A binder has little to grip on a patch of β-strands and loops dotted with serines, glycines and small hydrophobic residues. It must fit closely against short side chains while finding partners for exposed backbone groups and coping with nearby acids. That is the problem posed here by CsgH, a chaperone of curli-like amyloid fiber formation from an unclassified Caballeronia.

The target sequence: MIAFSDVAVSFDVTSANGSIRVVPYVVSVYDTGLDYDLHVLKSGASGTSNVSQSGSLHLRGGESRAVSTLAVSSAKGEACKVSITLMQAGRVIRTVSTDCGTGSAYQATR

The starting nanobody: QWQLVESGGGLVQAGGSLRLSCTASGFTGSFLYSGWYRQTAGNEREWVAFIIAGGATRYADSVKGRFTISRDNAKNTVYLQMNSLKPEDTAVYYCAAQPRGAPTESWGQGTPVTVSS

A model of the two together, with the target as the first chain:
Amino acid sequence: MIAFSDVAVSFDVTSANGSIRVVPYVVSVYDTGLDYDLHVLKSGASGTSNVSQSGSLHLRGGESRAVSTLAVSSAKGEACKVSITLMQAGRVIRTVSTDCGTGSAYQATR
Amino acid sequence: QWQLVESGGGLVQAGGSLRLSCTASGFTGSFLYSGWYRQTAGNEREWVAFIIAGGATRYADSVKGRFTISRDNAKNTVYLQMNSLKPEDTAVYYCAAQPRGAPTESWGQGTPVTVSS
Repeated sequence: MIAFSDVAVSFDVTSANGSIRVVPYVVSVYDTGLDYDLHVLKSGASGTSNVSQSGSLHLRGGESRAVSTLAVSSAKGEACKVSITLMQAGRVIRTVSTDCGTGSAYQATR
Repeated sequence: QWQLVESGGGLVQAGGSLRLSCTASGFTGSFLYSGWYRQTAGNEREWVAFIIAGGATRYADSVKGRFTISRDNAKNTVYLQMNSLKPEDTAVYYCAAQPRGAPTESWGQGTPVTVSS
């Protein structure tokens, strides 16, 4: 069972052509398998988009892996939040979130 | 555009020590991952040590207890302290790092280390 501090996450958030593209990257210090739940919630005057994905990934220690690619529409002034929950054997290891509504800035809750 | 610049390699006698440095020139953010790899002639590059965001580290079995990876965030530099060096540690040492928010890691040019018996 890996610990909270044995994994790290970052988000690559880019916007172009009216969409926001989000790619979470995960690295572990150990060779391990993880399950994930990924959510992007976008809301504003044009409505709400809630995109979710789940799956599994296998990491070699020190290997950074892209979890998935999500795209949602973008419009000026819309709120956007992405979060990923990493799990192993049904237990939550780590949840990380960031704001995706104003560009490619990375923000993570520690 | 930023780059990784390695230094600290050289010739040392068995039992000696070296400290390798890898500095992210032109970069002011933080890293998801930083690590050291090494390669001998005719072989694939092998991982040696790495450190992830949050500070967790891991070492190859062949270097545990002798090598220490560390990072100075203020200098954007990752270090590999190599103690009790053996001839089998002879290799070209490479650093790699992935910035937070970036899709791929970048690699340094390599710094040769030779350990003589």

Every effect described here comes from comparing predicted interfaces, so structures and outcomes alike are computed, not measured. Residues are numbered sequentially along each chain, without an antibody numbering scheme.

All three of the nanobody's binding loops, CDR1, CDR2 and CDR3, reach the target. Each trial edits the working design, meaning the highest-ranked nanobody so far, and is judged against it.

## Trial 1: Pro103

The edit p.Pro103Glu puts an acid in CDR3, where proline rests against the target's Tyr25. The variant ranks lower and is set aside. It has no reliable docked position, so the reason is a guess: a flexible, charged side chain may be a poor partner for the aromatic ring.

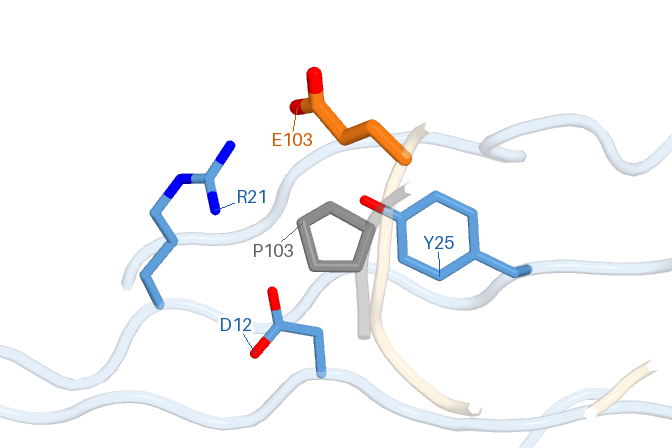
The p.Pro103Glu edit near target Asp12, Arg21 and Tyr25, with the old side chain gray, the new one orange and target residues blue. Here and below, any dashes link polar atoms that lie close in one sampled model; the text counts only contacts that most of the models share.

## Trial 2: Phe50 and Gln98

This trial combines p.Phe50Tyr in CDR2 with p.Gln98Ile in CDR3. The phenylalanine covers target Val29, Gly61 and Gly62, while the glutamine hydrogen-bonds to target Ser64. The pair underperforms in silico and is dropped. The binder's placement becomes uncertain, and this trial alone cannot divide the blame.

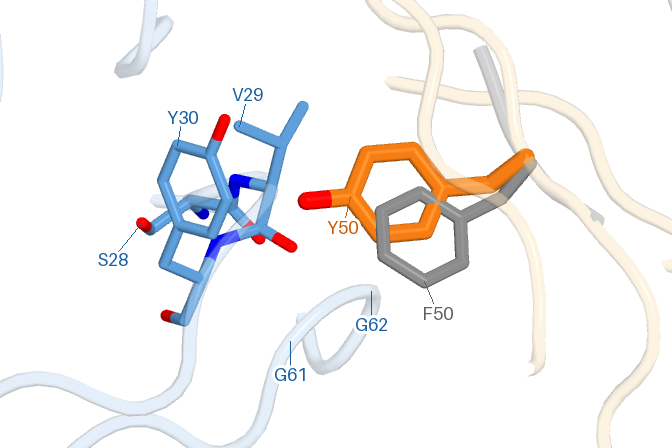
The p.Phe50Tyr edit, laid onto the earlier pose, near target Val29, Gly61 and Gly62.

## Trial 3: Phe50

Now p.Phe50Tyr comes alone, adding a hydroxyl to the ring that lies on target Val29, Gly61 and Gly62. The modelled interaction gets weaker, so phenylalanine stays. No trustworthy pose emerges. Glycines let a ring come very close to the backbone, which may leave a hydroxyl without room or a hydrogen-bond partner.

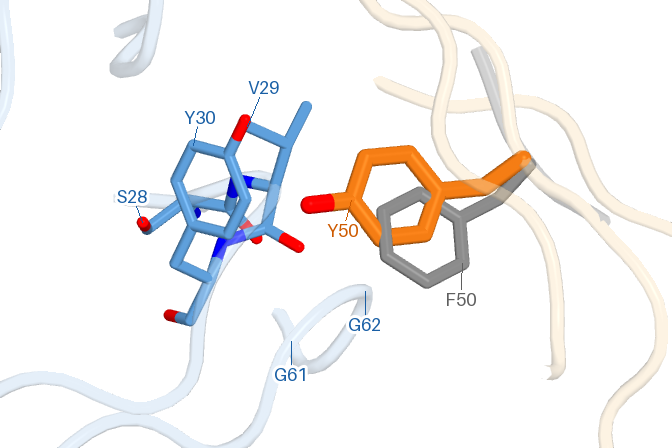
The p.Phe50Tyr edit alone, overlaid on the earlier pose beside target Val29, Gly61 and Gly62.

## Trial 4: Gln98

With p.Gln98Tyr, an aromatic ring replaces the amide that hydrogen-bonds to target Ser64. This design ranks lower and is not kept. It cannot be placed on the target with confidence, though tyrosine may simply be too bulky here.

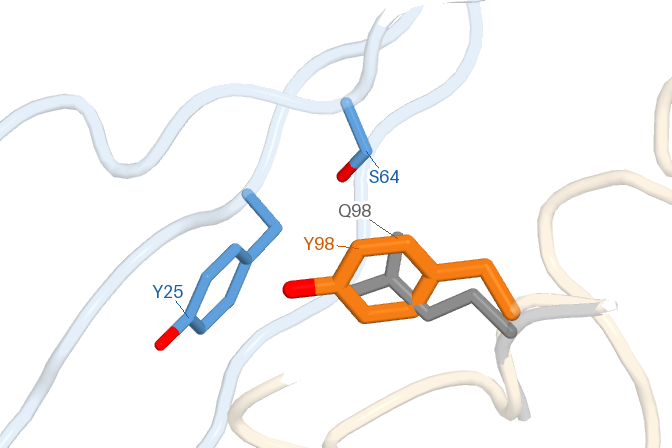
The p.Gln98Tyr edit, laid onto the earlier pose, with target Tyr25 and Ser64.

## Trial 5: Glu105

The edit p.Glu105Lys reverses the charge of a CDR3 residue that has no consistent contact with the target. The variant outperforms the working design in silico by a wide margin, and Lys105 is carried forward.

The lysine only grazes target Gly62, which seems too little to explain so large an effect. Electrostatics is a plausible cause: the neighboring target residue is Glu63, so the edit may turn repulsion into attraction without needing a direct salt bridge.

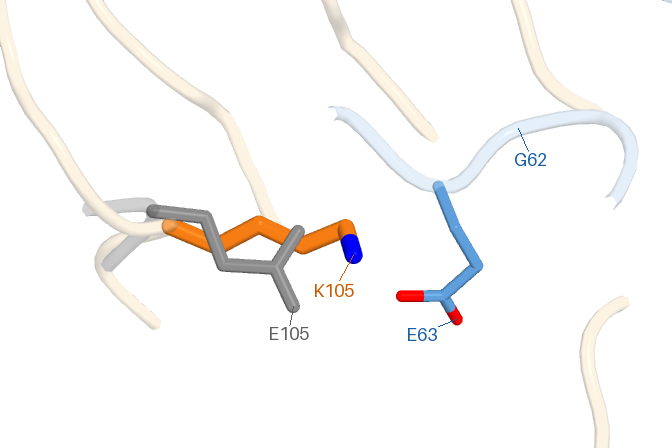
The p.Glu105Lys edit beside target Gly62 and Glu63.

## Trial 6: Leu32 and Tyr33

Two CDR1 neighbors change in p.Leu32Tyr and p.Tyr33Phe. The leucine sits across target Ala8, Val9, Ser10 and Val27, and the tyrosine leans on target Gly62. The modelled interaction gets much weaker, and both edits are discarded. Without a dependable pose, the cause stays open: it could be crowding at binder position 32, the hydroxyl lost at 33, or both.

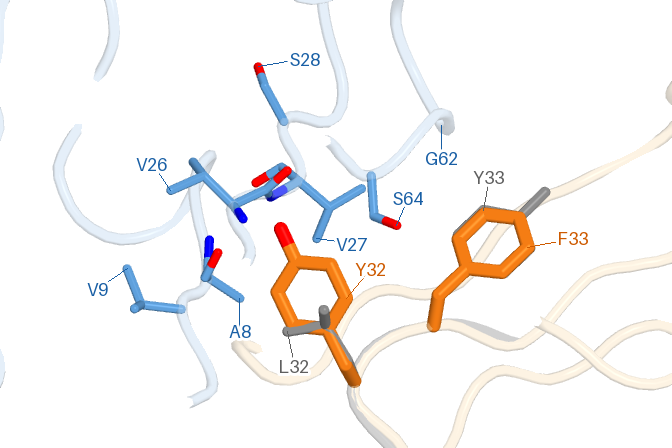
The p.Leu32Tyr and p.Tyr33Phe edits, overlaid on the earlier pose near target Ala8, Val9, Val27 and Gly62.

## Trial 7: Gln98

In p.Gln98Met, the hydrogen-bond partner of target Ser64 gives way to a nonpolar side chain of similar length. The result ranks far lower, so glutamine remains. The prediction settles on no clear binding arrangement. Methionine cannot reproduce the amide's hydrogen bonding, but nothing shows that this, as opposed to its shape or flexibility, causes the drop.

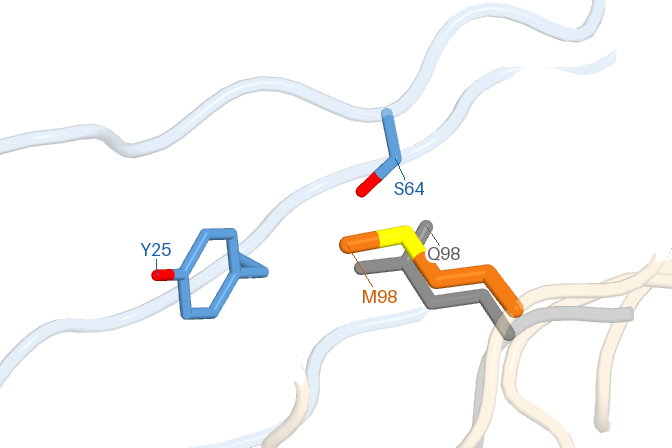
The p.Gln98Met edit with target Tyr25 and Ser64.

## Trial 8: Gly26 and Phe27

The edits p.Gly26Asn and p.Phe27Ile fall early in CDR1, where the glycine makes no lasting contact and the phenylalanine just brushes target Ala108. The ranking is essentially unchanged, and the working design stays as it is. Both new residues lightly touch Thr109 near the target's C-terminus, suggesting that they sit at the margin of the interface.

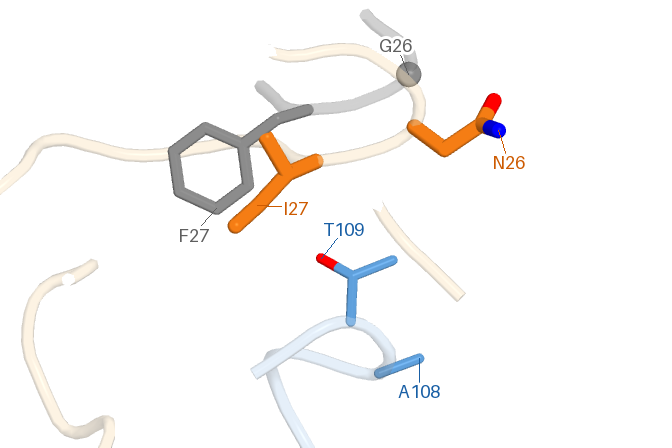
The p.Gly26Asn and p.Phe27Ile edits near target Ala108 and Thr109.

## Trial 9: Gly54 and Thr104

Here p.Gly54Thr in CDR2 joins p.Thr104Asp in CDR3. Neither original residue steadily engages the target. The modelled interaction gets stronger, and both edits enter the working design.

Binder Thr54 hydrogen-bonds to the backbone of target Ser5 and nestles against that residue and Ala8. Binder Arg58 also gains contact with target Tyr30, while the new aspartate finds no regular partner. Threonine, with a hydroxyl and a methyl, suits this partly polar spot and looks the likelier contributor, but the edits are not tested separately.

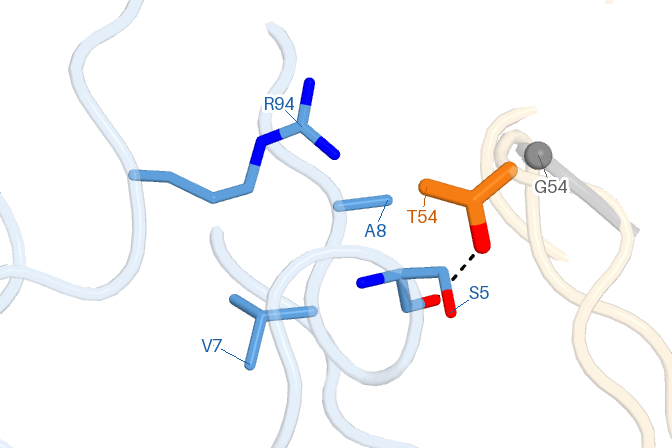
The p.Gly54Thr edit among target Ser5, Val7, Ala8 and Arg94.

## Trial 10: Tyr33

The edit p.Tyr33His puts a smaller, more polar ring where tyrosine lies against target Gly62. It underperforms badly in silico and is rejected. The histidine touches and hydrogen-bonds to target Ser64, and the binder adopts a different pose. Tyrosine may help hold the original orientation, a role for which the new hydrogen bond seems a poor substitute.

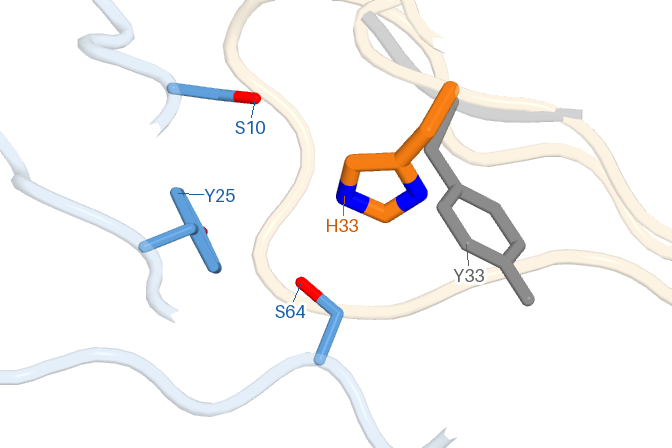
The p.Tyr33His edit near target Ser10, Tyr25 and Ser64, with the old binder laid onto the new pose.

## Trial 11: Arg100

In CDR3, p.Arg100Asn shortens a residue that hydrogen-bonds to the backbone of target Val9 and touches target Ser10 and Thr109. The variant ranks higher and becomes the working design. Asparagine keeps only the contact with Ser10, so the contacts do not explain the gain. Perhaps a compact, neutral side chain lets the loop settle more easily against the strand.

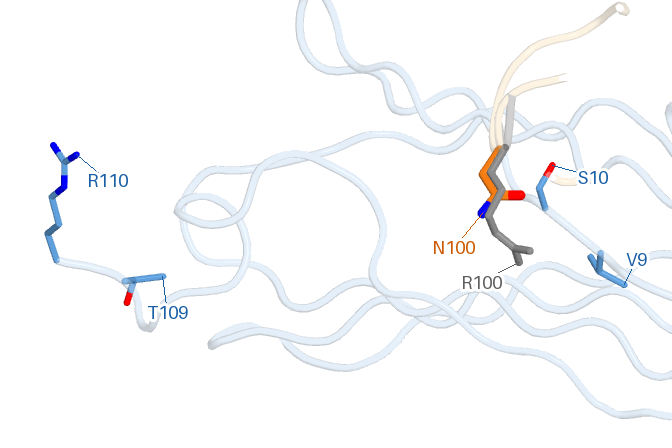
The p.Arg100Asn edit with target Val9, Ser10, Thr109 and Arg110.

## Trial 12: Pro99

Next door, p.Pro99Asp replaces a proline that only skims target Ser10. The modelled interaction becomes far weaker, and proline is retained. Aspartate makes no persistent contact, but there was little contact to lose. Proline restricts the backbone and may be shaping CDR3, or the added negative charge may be unwelcome here.

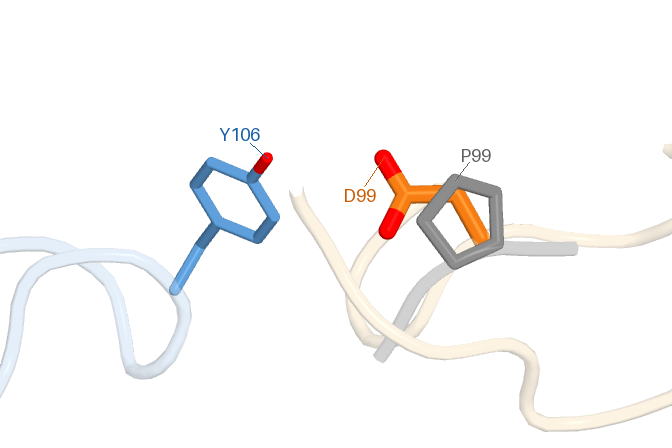
The p.Pro99Asp edit with target Tyr106.

## Trial 13: Ala56

The edit p.Ala56Gly removes a methyl from a CDR2 residue in slight contact with target Ser5, Asp6 and Val29. The variant performs about equally in silico and is not adopted. Glycine forms a backbone-to-backbone hydrogen bond with target Ser5, and binder Thr54 gains a bond to the backbone of target Val7. Extra loop flexibility may offset these additions.

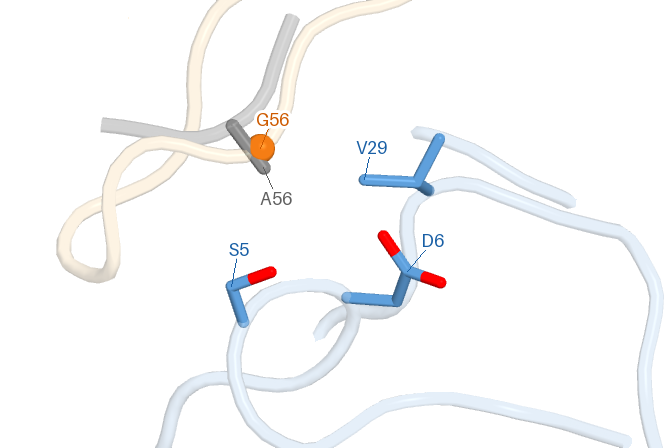
The p.Ala56Gly edit beside target Ser5, Asp6 and Val29.

## Trial 14: Ala102 and Pro103

Together, p.Ala102Phe and p.Pro103Leu add hydrophobic bulk near target Tyr25, which the alanine grazes and the proline rests on. The ranking hardly moves, so neither is kept. Phenylalanine still only brushes Tyr25, while leucine contacts it and also reaches target Ser64 and Arg65. The larger residues apparently fit, but bring no net benefit as a pair.

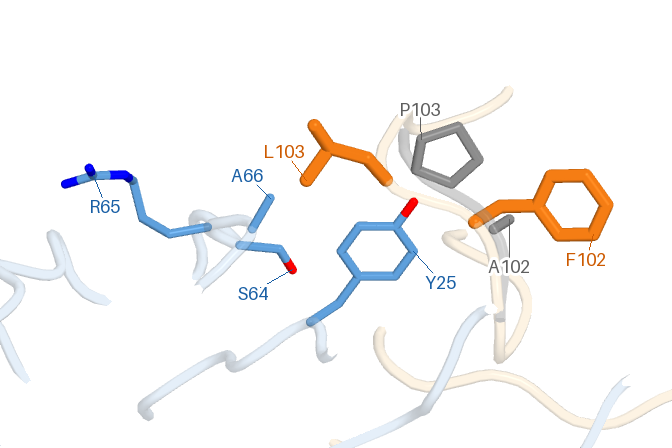
The p.Ala102Phe and p.Pro103Leu edits near target Tyr25, Ser64 and Arg65.

## Trial 15: Asn100 and Lys105

The edits p.Asn100Arg and p.Lys105Glu restore two starting residues. In the working design, the asparagine touches target Ser10 and the lysine now hydrogen-bonds to the backbone of target Gly62. The combination ranks far lower, leaving both residues in place.

Arginine regains its bond to the backbone of target Val9 and binder Tyr33 picks up target Val27, but glutamate loses hold of the target. The result agrees with trials 5 and 11, which separately favor lysine and asparagine.

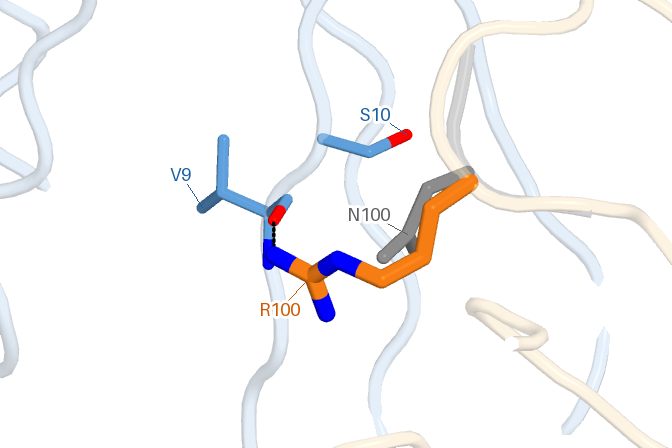
The p.Asn100Arg edit beside target Val9 and Ser10.

## Trial 16: Leu32 and Pro103

This trial pairs p.Leu32Phe with p.Pro103Met. The leucine spans target Ala8, Val9, Ser10, Tyr25 and Val27, and the proline also meets Tyr25. In silico the variant underperforms, and it is set aside.

Phenylalanine keeps the leucine's partners and adds target Val26, while methionine stays on Tyr25. However, binder Ile52 loses target Ala8, and binder Asn100 loses target Ser10. The larger ring may prop its neighbors away from the surface, though methionine could share responsibility.

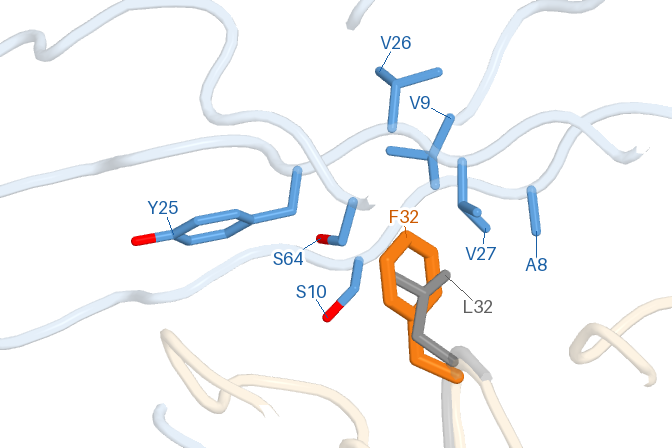
The p.Leu32Phe edit against target Ala8, Val9, Ser10, Tyr25, Val26 and Val27.

## Trial 17: Gln98

On its own, p.Gln98Ile swaps the amide bonded to target Ser64 for a branched hydrocarbon. The modelled interaction holds roughly steady, and the working design keeps glutamine. Isoleucine makes only glancing contact with Ser64, and binder Leu32 loses touch with target Tyr25.

The hydrogen bond therefore looks dispensable in this design. Tyrosine and methionine may have fared worse because of their shapes, or because they were tried in earlier designs.

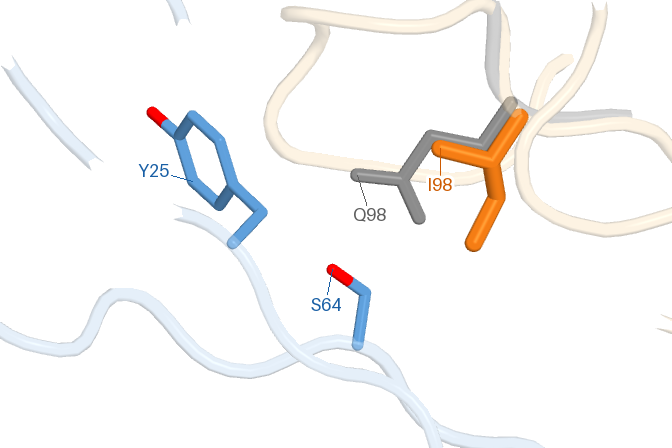
The p.Gln98Ile edit with target Tyr25 and Ser64.

## Trial 18: Leu32 and Thr54

The edits are p.Leu32Lys and p.Thr54Leu. The leucine covers the target patch around Ala8, Tyr25 and Val27, while the threonine bonds to the backbone of target Ser5 and touches Ala8. The variant ranks much lower and is discarded. No credible pose is predicted. Burying a charge at position 32 and losing the hydroxyl at 54 could each be costly.

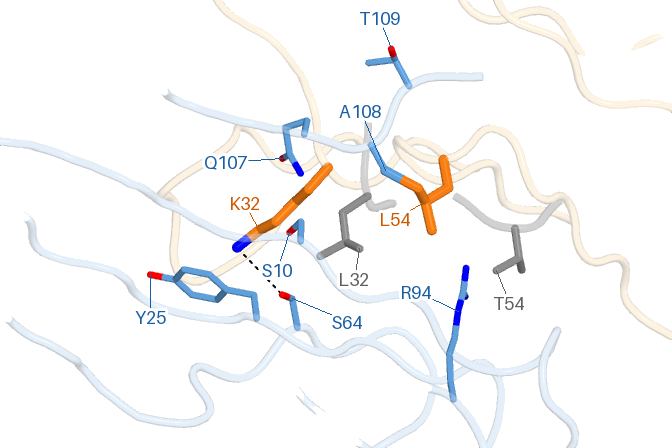
The p.Leu32Lys and p.Thr54Leu edits, with target residues including Ser10, Tyr25, Ser64 and Arg94.

## What this target wants

The best design of the series is the one from trial 11, carrying p.Gly54Thr, p.Arg100Asn, p.Thr104Asp and p.Glu105Lys. It ranks far higher than the start, and its interface is predicted with confidence.

Its sequence: QWQLVESGGGLVQAGGSLRLSCTASGFTGSFLYSGWYRQTAGNEREWVAFIIATGATRYADSVKGRFTISRDNAKNTVYLQMNSLKPEDTAVYYCAAQPNGAPDKSWGQGTPVTVSS

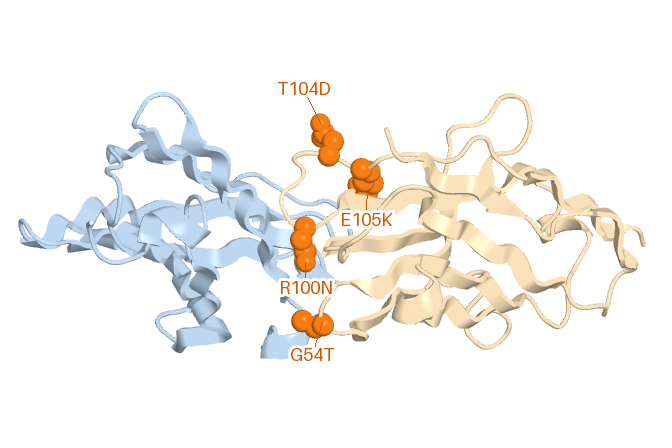
The whole final complex, with the target pale blue, the binder pale orange and side chains that differ from the start as orange spheres.

The predictions favor a closely fitted hydrophobic center. Binder Leu32 lies across the target's strands, Ile52 covers target Ala8, Val27 and Val29, and the binder's Phe50 and Tyr33 rings meet the target loop at Gly62. Beside them, binder Arg58 forms a salt bridge with target Asp31, although neither it nor Ile52 is varied here.

Around that center, they favor lysine at binder position 105, near target Gly62 and Glu63, and asparagine over arginine at 100, where it and binder Gly101 meet target Ser10. Binder Thr54, favored together with Asp104, reaches the backbone of target Ser5. Position 98 accepts glutamine or isoleucine, and 103 takes proline or, in the pair tested, leucine against target Tyr25.

The predictions disfavor acids at binder positions 99, 103 and 105, tyrosine at 50, histidine at 33, and tyrosine or methionine at 98. Aromatic or charged replacements for Leu32 also look risky, though each is tried only alongside another edit. Overall, they favor preserving the central fit and tuning the side chains around it over simply adding contacts.